# A nanobody interface on CIP111-like protein

A phenylalanine on a β-strand marks the site considered here on CIP111-like protein from Pentapetalae. Around it lie aliphatic side chains, charged residues and a loop with accessible backbone groups. All structures and binding effects described below come from computation, not from experiment.

The target sequence is: MASRASVELHTLIYFRNQPIDTEARIVKIRSNGFIVFVPKYGIEGPVYLTTRAEKGSGEWRVDEQQQKIIKMDNNSLSYSVLQAVRIHMEVVERQPNRPKLQLTLIT

The starting nanobody, numbered sequentially along its chain, is: QVQLVESGGGLVQAGGSLRLSCAASGFTVSSRNMYWYRQAPGKEREWVAAIYAYDGSTEYADSVKGRFTISRDNAKNTVYLQMNSLKPEDTAVYYCYVYIGGPYWGQGTQVTVSA

Predicted complex (target, then binder):
Amino acid sequence: MASRASVELHTLIYFRNQPIDTEARIVKIRSNGFIVFVPKYGIEGPVYLTTRAEKGSGEWRVDEQQQKIIKMDNNSLSYSVLQAVRIHMEVVERQPNRPKLQLTLIT
Amino acid sequence: QVQLVESGGGLVQAGGSLRLSCAASGFTVSSRNMYWYRQAPGKEREWVAAIYAYDGSTEYADSVKGRFTISRDNAKNTVYLQMNSLKPEDTAVYYCYVYIGGPYWGQGTQVTVSA
């Protein structure tokens, strides 16, 4: 059995230089986005709907009873638990020597 | 430590049934999404079924819908895969799976469906 550190390294190596678009299922709503499950690769991970550069530009509200996150503008948009979405997967390194797998919503 | 131990695989004739078990330790099965995967010889591993912690709802790959049922027994900390109307193309090693900060796989159990 591989150690936890070894398992994380194998994931980063697999996706290094292989950005992939794939289907995923929302499994948990968060205040800043949601967690998805990616069946093809067996990965759960966060998807963020807000960016640090966009503070206050797009407003998302969480409806915990209906388990959705709602963008309030002239054309309302929402994402719900168990909804299928498409995501972009790629390895990024925003801090030196700290690569990580990033999941981004494809709209 | 997170551990998953599958059992219940074997040889069965087409049209038959088999129930797989996945005994979990190191976490509570009701608190995590639990999944079954399978891998046939020469093929990529494929997702088969999910049971979601949020509401206990289930989801299945198209190839097994209506024939397979995932369930859990929280008292035994065990996840099951009931496989009915088995076909030769269901022949594979079946794996229980959970993602807790990283992937955790069981060692797998062989299911062989003969004509």
């Amino acid at each position: 059995m591989a150690s936890r550190a070894s398992v994380e390294l194998h994931t980063l190596i697999y996706f290094r230089n292989q950005p992939i678009d794939t289907e995923a299922r929302i499994v948990k709503i968060r205040s800043n986005g949601f967690i998805v499950f990616v069946p093809k690769y067996g990965i759960e991970g966060p998807v963020y709907l807000t960016t640090r550069a966009e503070k206050g530009s797009g407003e998302w509200r969480v409806d915990e009873q209906q388990q959705k996150i709602i963008k309030m503008d002239n054309n309302s948009l929402s994402y719900s638990v168990l909804q299928a979405v498409r995501i972009h997967m790629e390895v990024v390194e925003r801090q030196p020597n700290r690569p990580k797998l990033q999941l981004t919503l494809i709209t | 430590q997170v551990q998953l131990v599958e059992s219940g695989g074997g040889l069965v004739q087409a049209g038959g049934s088999l129930r797989l078990s996945c005994a979990a330790s190191g976490f509570t099965v009701s608190s995590r999404n639990m999944y079954w995967y399978r891998q046939a010889p020469g093929k990529e591993r494929e997702w088969v079924a999910a049971i979601y912690a949020y509401d206990g709802s289930t989801e299945y790959a198209d190839s097994v819908k209506g024939r397979f049922t995932i369930s859990r027994d929280n008292a035994k900390n065990t996840v099951y895969l009931q496989m009915n109307s088995l076909k030769p193309e269901d022949t594979a090693v079946y794996y229980c799976y959970v993602y807790i900060g990283g992937p955790y796989w069981g060692q797998g159990t062989q299911v062989t469906v003969s004509a």

The binder's framework residues Tyr37 and Trp47 pack on that phenylalanine, target Phe37. CDR1 reaches target Glu44, CDR2 covers Arg25, Val27, Gln67, Val81 and Leu82, and CDR3 runs past Gly42 and Ile43 toward the target's N-terminus. Each mutant is built on and compared with the reference, the best design up to that point.

## The Arg25 side and the Gly42 strand

Introducing E59Y and Y97Q into the binder decreases its predicted affinity. In the reference, Glu59 of CDR2 forms a salt bridge with target Arg25, while Tyr97 of CDR3 rests on target Gly42 and hydrogen-bonds to its backbone. Tyrosine lacks the charge and glutamine the flat ring, so either loss could matter. The mutant has no reliable pose from which to judge.

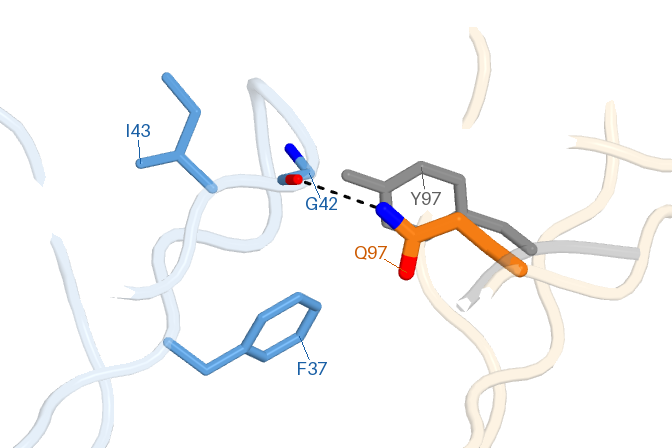
Y97Q is shown beside target Phe37, Gly42 and Ile43, with the old side chain gray, the new one orange and target residues blue. These views use one predicted model apiece and draw its polar contacts as dashes; the discussion ignores those that don't recur across predictions.

Combining Y52F, E59N and I100T yields a binder expected to grip the target far less firmly, with no dependable pose. Binder Tyr52 packs on target Val27 and Leu82, whereas Ile100 only grazes target Arg4. Phenylalanine keeps the ring at 52, so the loss of charge at 59 is again a suspect, though it is not isolated.

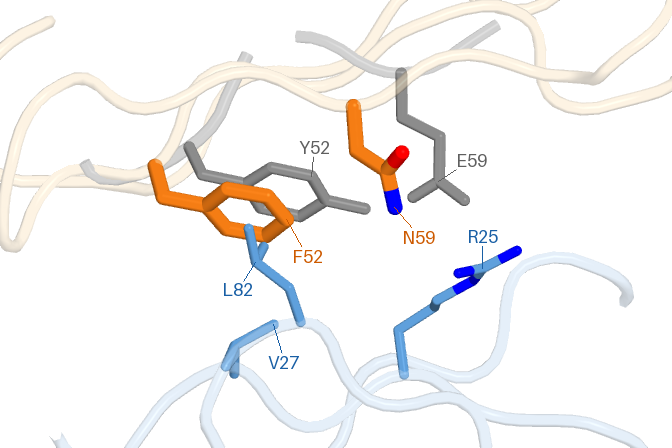
Y52F and E59N are shown with target Arg25, Val27 and Leu82.

With Y97F, Y99F and Y104G in place, the target is predicted to be engaged far worse than by the reference, and the pose is uncertain. Among these CDR3 tyrosines, Tyr99 packs on target Ile43 and Glu44, and Tyr104 brushes target Arg4. Removing the hydroxyl at 97 may break the bond to target Gly42, and glycine at 104 may loosen the loop.

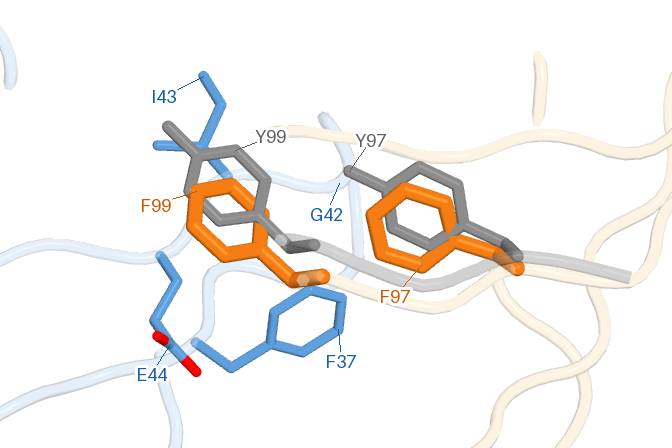
Y99F and Y97F are shown with target Phe37, Gly42, Ile43 and Glu44.

With Y99T and G102S, modelled binding weakens sharply and no convincing pose emerges. Threonine is probably too short to replace the ring lying on target Ile43 and Glu44. Binder Gly102 hardly meets target Arg4, but serine could restrict the turn of CDR3.

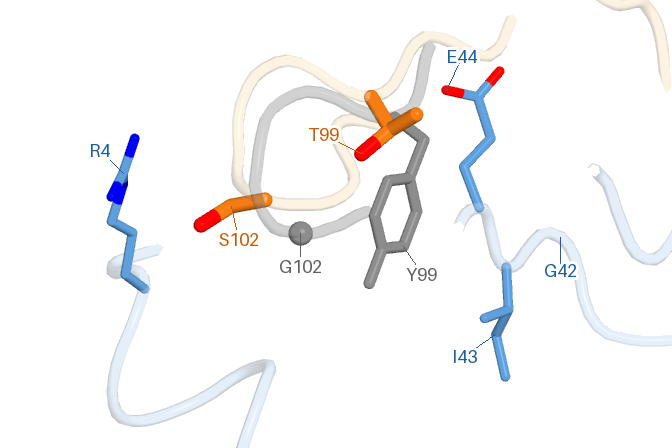
Y99T and G102S are shown with target Arg4, Gly42, Ile43 and Glu44.

## The Leu82 patch and the Tyr41 loop

With S57T and P103Q in place, the binder is predicted to outbind the reference. In CDR2, Thr57 packs on target Leu82, which serine only skimmed, plausibly through its added methyl group. In CDR3, Pro103 lay against target Val7, whereas Gln103 hydrogen-bonds to the backbone of target Tyr41 and Gly42. The pose shifts, and binder Gly101 loses its backbone hydrogen bond to target Arg4. Either new contact could explain the gain, and both substitutions enter the reference.

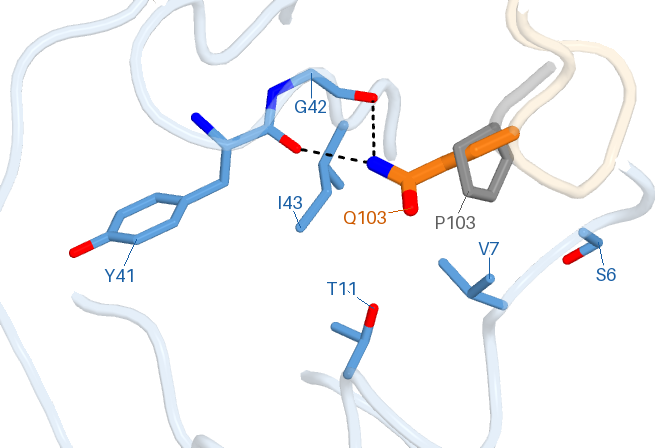
P103Q is shown with target Ser6, Val7, Thr11, Tyr41, Gly42 and Ile43.

Introducing Y54L and G102D greatly decreases predicted affinity and leaves the pose unresolved. Binder Tyr54 now spans target Gln67, Val81 and Leu82, a surface that leucine may cover less well. Aspartate also brings charge and backbone constraint to position 102, where glycine makes only slight contact with target Ser6.

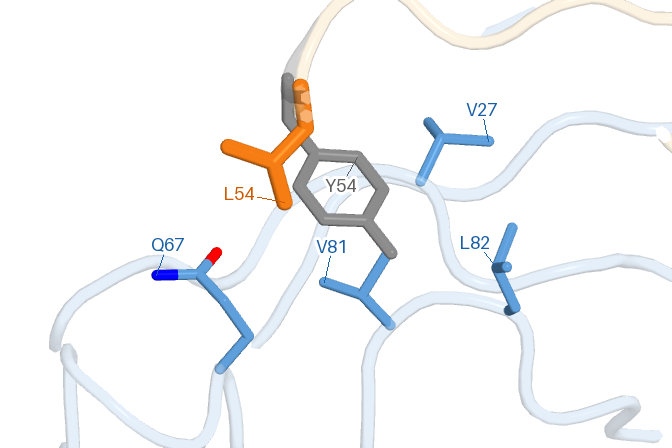
Y54L is shown with target Val27, Gln67, Val81 and Leu82.

Together, R32Y, T57D and Q103L yield a binder expected to hold the target far less firmly, again without a trustworthy pose. Arg32 of CDR1 has no stable target contact to lose. The likelier costs are a carboxylate beside hydrophobic target Leu82 and a leucine side chain unable to hydrogen-bond to the backbone of target Tyr41 and Gly42.

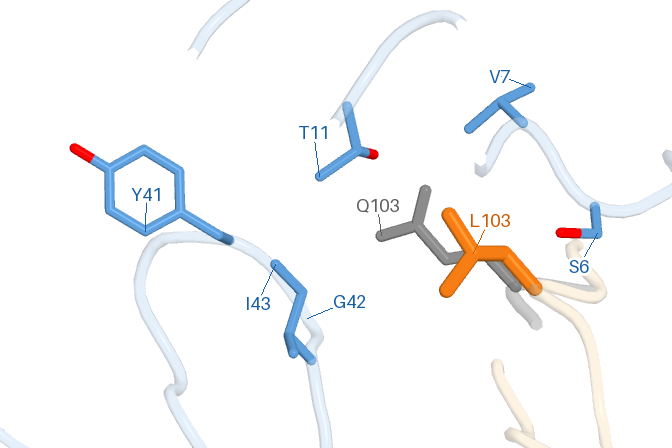
Q103L, with the mutant laid onto the reference pose, is shown beside target Ser6, Val7, Thr11, Tyr41, Gly42 and Ile43.

With G101W and Q103F in place, modelled engagement is far worse than in the reference, and the binder cannot be placed with confidence. Binder Gly101 has no lasting contact at this stage. Phenylalanine at 103, like leucine, lacks the amide that suits the target backbone, although the bulky tryptophan may also contribute.

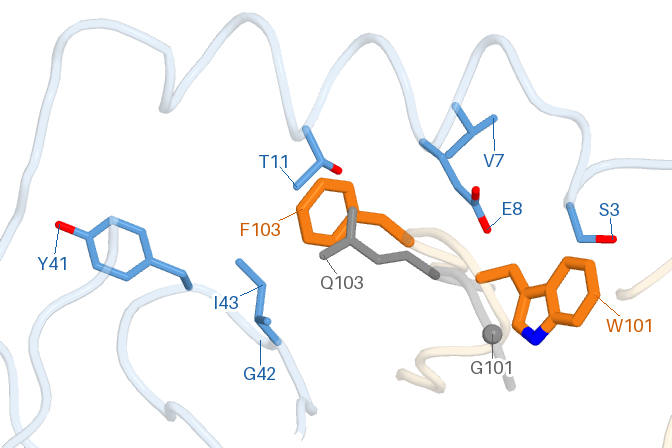
Q103F and G101W are shown with target Ser3, Val7, Glu8, Thr11, Tyr41, Gly42 and Ile43.

## Val27, Phe37 and Val81

With Y52Q and Y54F, predicted binding weakens greatly and the pose is undetermined. Phenylalanine preserves the ring that faces target Gln67, Val81 and Leu82. Glutamine makes the larger chemical change, replacing an aromatic group on target Val27 and Leu82 with a flexible polar one.

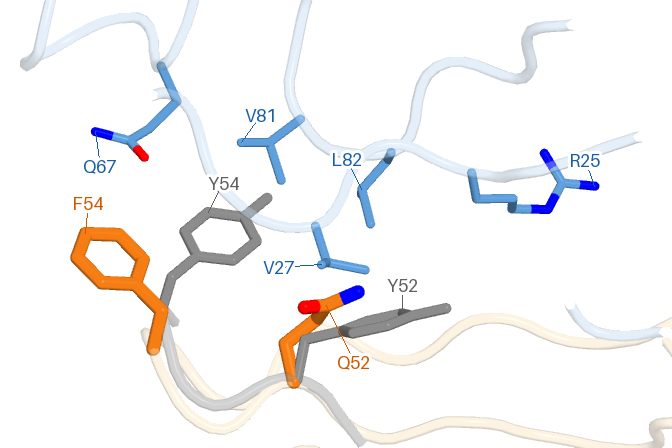
Y52Q and Y54F are shown with target Arg25, Val27, Gln67, Val81 and Leu82.

With Y35S and Y54F in place, the binder appears in the model to outbind the reference. Tyr35 of CDR1 packed on target Phe37 and hydrogen-bonded to target Glu44, while serine retains only a glancing contact with Phe37. Binder Phe54 still packs on target Gln67 and Val81, though not Leu82. Elsewhere, binder Asn33 gains packing on target Val27, and binder Tyr37 trades packing on target Phe37 for Pro39. The smaller residue at 35 may let its neighbors settle, but its share is not separable. Both substitutions are carried forward, and the tolerance of Phe54 points to Y52Q as the previous mutant's liability.

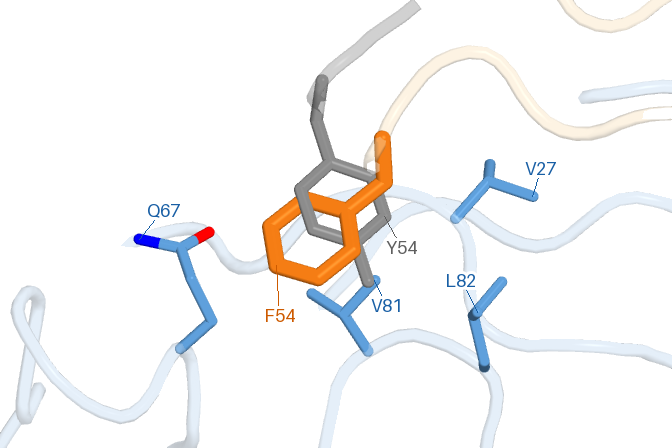
Y54F is shown with target Val27, Gln67, Val81 and Leu82.

Introducing Y52K and T57R markedly decreases predicted affinity, with no credible pose. Binder Tyr52 by now packs on target Arg25, Val27, Phe37 and Leu82, and Thr57 on Leu82. Two positive charges probably suit this largely hydrophobic patch poorly, especially near the target's arginine.

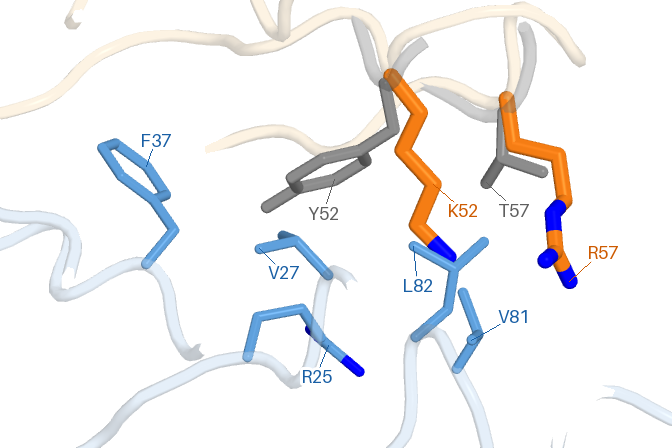
Y52K and T57R, with the mutant laid onto the reference pose, are shown beside target Arg25, Val27, Phe37, Val81 and Leu82.

S35F with I100L yields a binder computed to grip less firmly than the reference. Phe35 restores packing on target Phe37, which binder Tyr97 now also contacts, while neither residue at 100 makes steady contact. However, binder Asn33 loses its contacts with target Val27 and Glu44, and binder Tyr37 its hydrogen bond to target Gly42. A ring at 35 seems to gain local packing at its neighbors' expense.

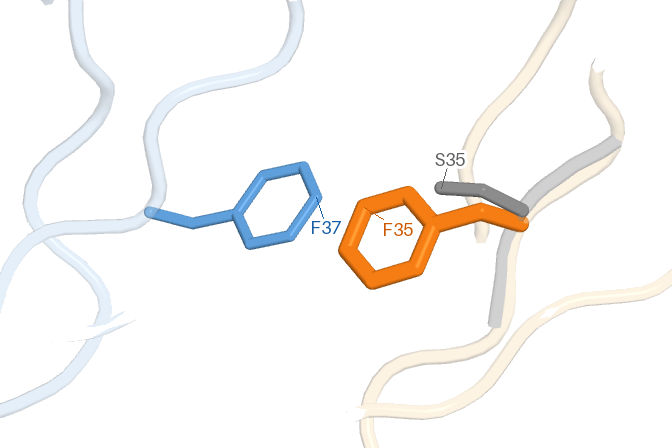
S35F is shown with target Phe37.

With F54R and E59D in place, the target is expected to be engaged far worse. Arg54 hydrogen-bonds to target Gln67 but gives up the ring's packing on Gln67 and Val81. Asp59 keeps the salt bridge to target Arg25, so preserving that bridge is not sufficient. Binder Asn33 also leaves target Val27, and binder Tyr99 and Gln103 lose hydrogen bonds to the backbone of target Glu44 and Gly42, respectively. Either substitution might displace the binder this way.

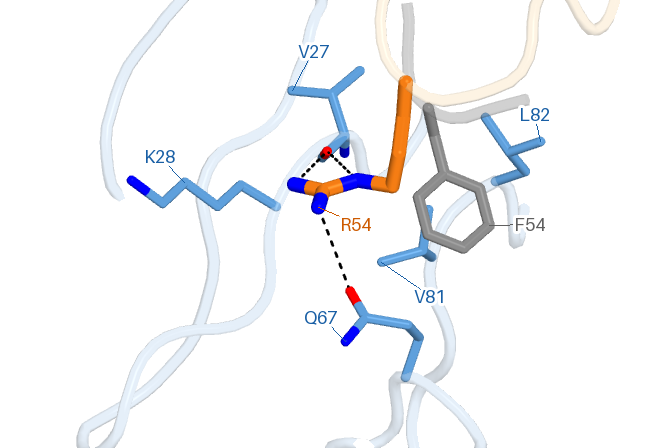
F54R is shown with target Val27, Lys28, Gln67, Val81 and Leu82.

With F54L and Y97N, computed binding weakens substantially. Leu54 reaches target Val81 but not Gln67, and Asn97 scarcely meets target Gly42, where tyrosine both packed and hydrogen-bonded. Binder Asn33 again loses target Val27, and binder Tyr99 its bond to the target Glu44 backbone. Both replacements appear too small to do the work of the rings.

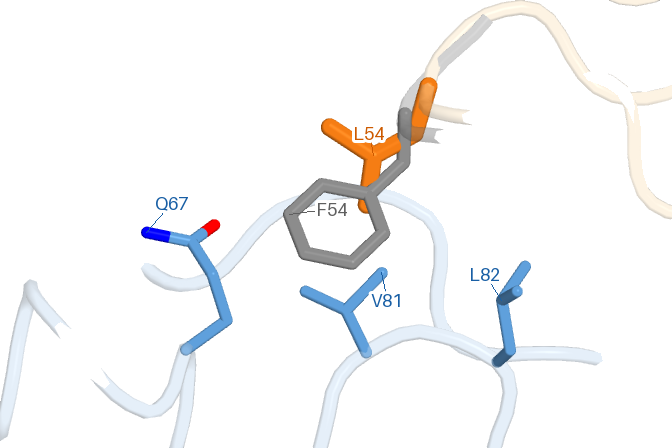
F54L is shown with target Gln67, Val81 and Leu82.

## Ile43 and the N-terminal edge

With D55N, Y99F and G101Y in place, the binder is predicted to outperform the reference. Phe99 keeps the packing on target Ile43 and Glu44 without tyrosine's hydrogen bond to the Glu44 backbone. Asn55 in CDR2 loses aspartate's faint contact with target Leu82, and Tyr101, like glycine, makes no steady contact. These contacts do not explain the gain. All three substitutions are retained, which suggests that Y99F alone did not cause the earlier decline when it accompanied Y97F and Y104G.

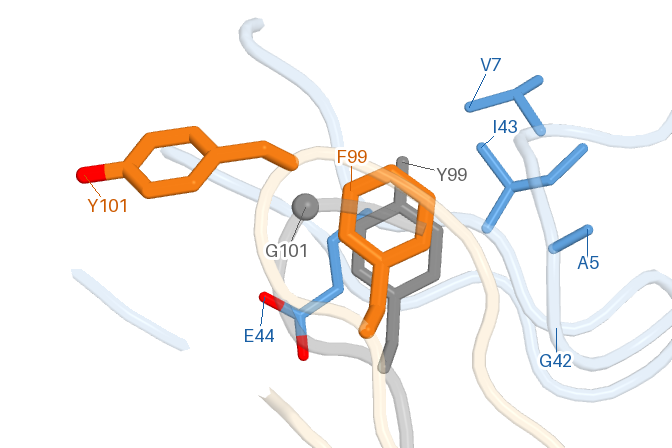
Y99F and G101Y are shown with target Ala5, Val7, Gly42, Ile43 and Glu44.

Introducing R32Y and Y104Q leaves predicted affinity essentially unchanged. Binder position 32 remains without stable contact, and Gln104 gives up tyrosine's light touch on target Ser3 and Arg4. Binder Gln103 gains packing on target Glu8, while binder Tyr37 loses packing on target Pro39. Both substituted positions seem peripheral, and the reference stands.

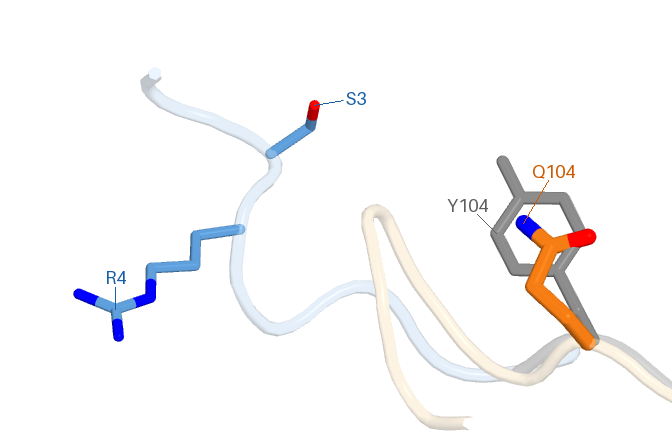
Y104Q is shown with target Ser3 and Arg4.

## The interface as a whole

The best design carries Y35S, Y54F, D55N, S57T, Y99F, G101Y and P103Q. It is predicted to bind far better than the starting nanobody, and its modelled interface is moderately confident.

Its sequence is: QVQLVESGGGLVQAGGSLRLSCAASGFTVSSRNMSWYRQAPGKEREWVAAIYAFNGTTEYADSVKGRFTISRDNAKNTVYLQMNSLKPEDTAVYYCYVFIYGQYWGQGTQVTVSA

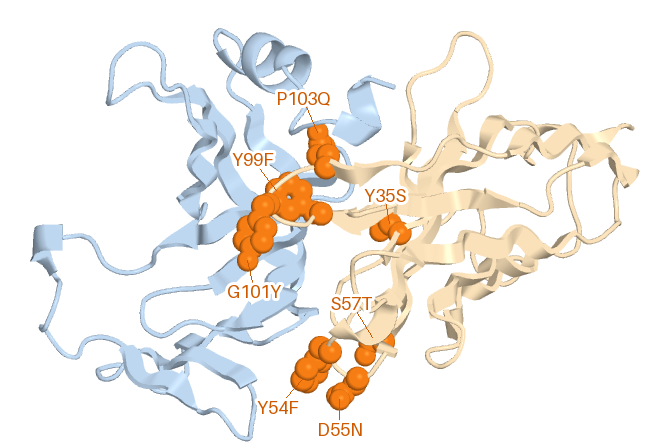
The final complex is shown with the target pale blue, the binder pale orange and the side chains that differ from the start as orange spheres.

Because substitutions always come in groups, preferences at single positions remain inferences. On the target's hydrophobic patch, the predictions favor binder Tyr52 over Val27, Phe37 and Leu82, an aromatic ring at 54 over Gln67 and Val81, and threonine at 57 against Leu82. At the patch's edge they favor binder Glu59 paired with target Arg25.

Around target Gly42, the favored designs hydrogen-bond to the backbone through binder Tyr37, Tyr97 and Gln103, and lay a ring at 99 on target Ile43 and Glu44, with no need for its hydroxyl. Binder Trp47, never varied, covers target Phe37 and Pro39. A small residue at 35 accompanies closer contact by binder Asn33, which links target Val27 and Glu44.

The predictions disfavor charge at binder positions 52, 54 and 57, smaller replacements for the rings at 54, 97 and 99, hydrophobic side chains at 103, and possibly any departure from glycine at 102.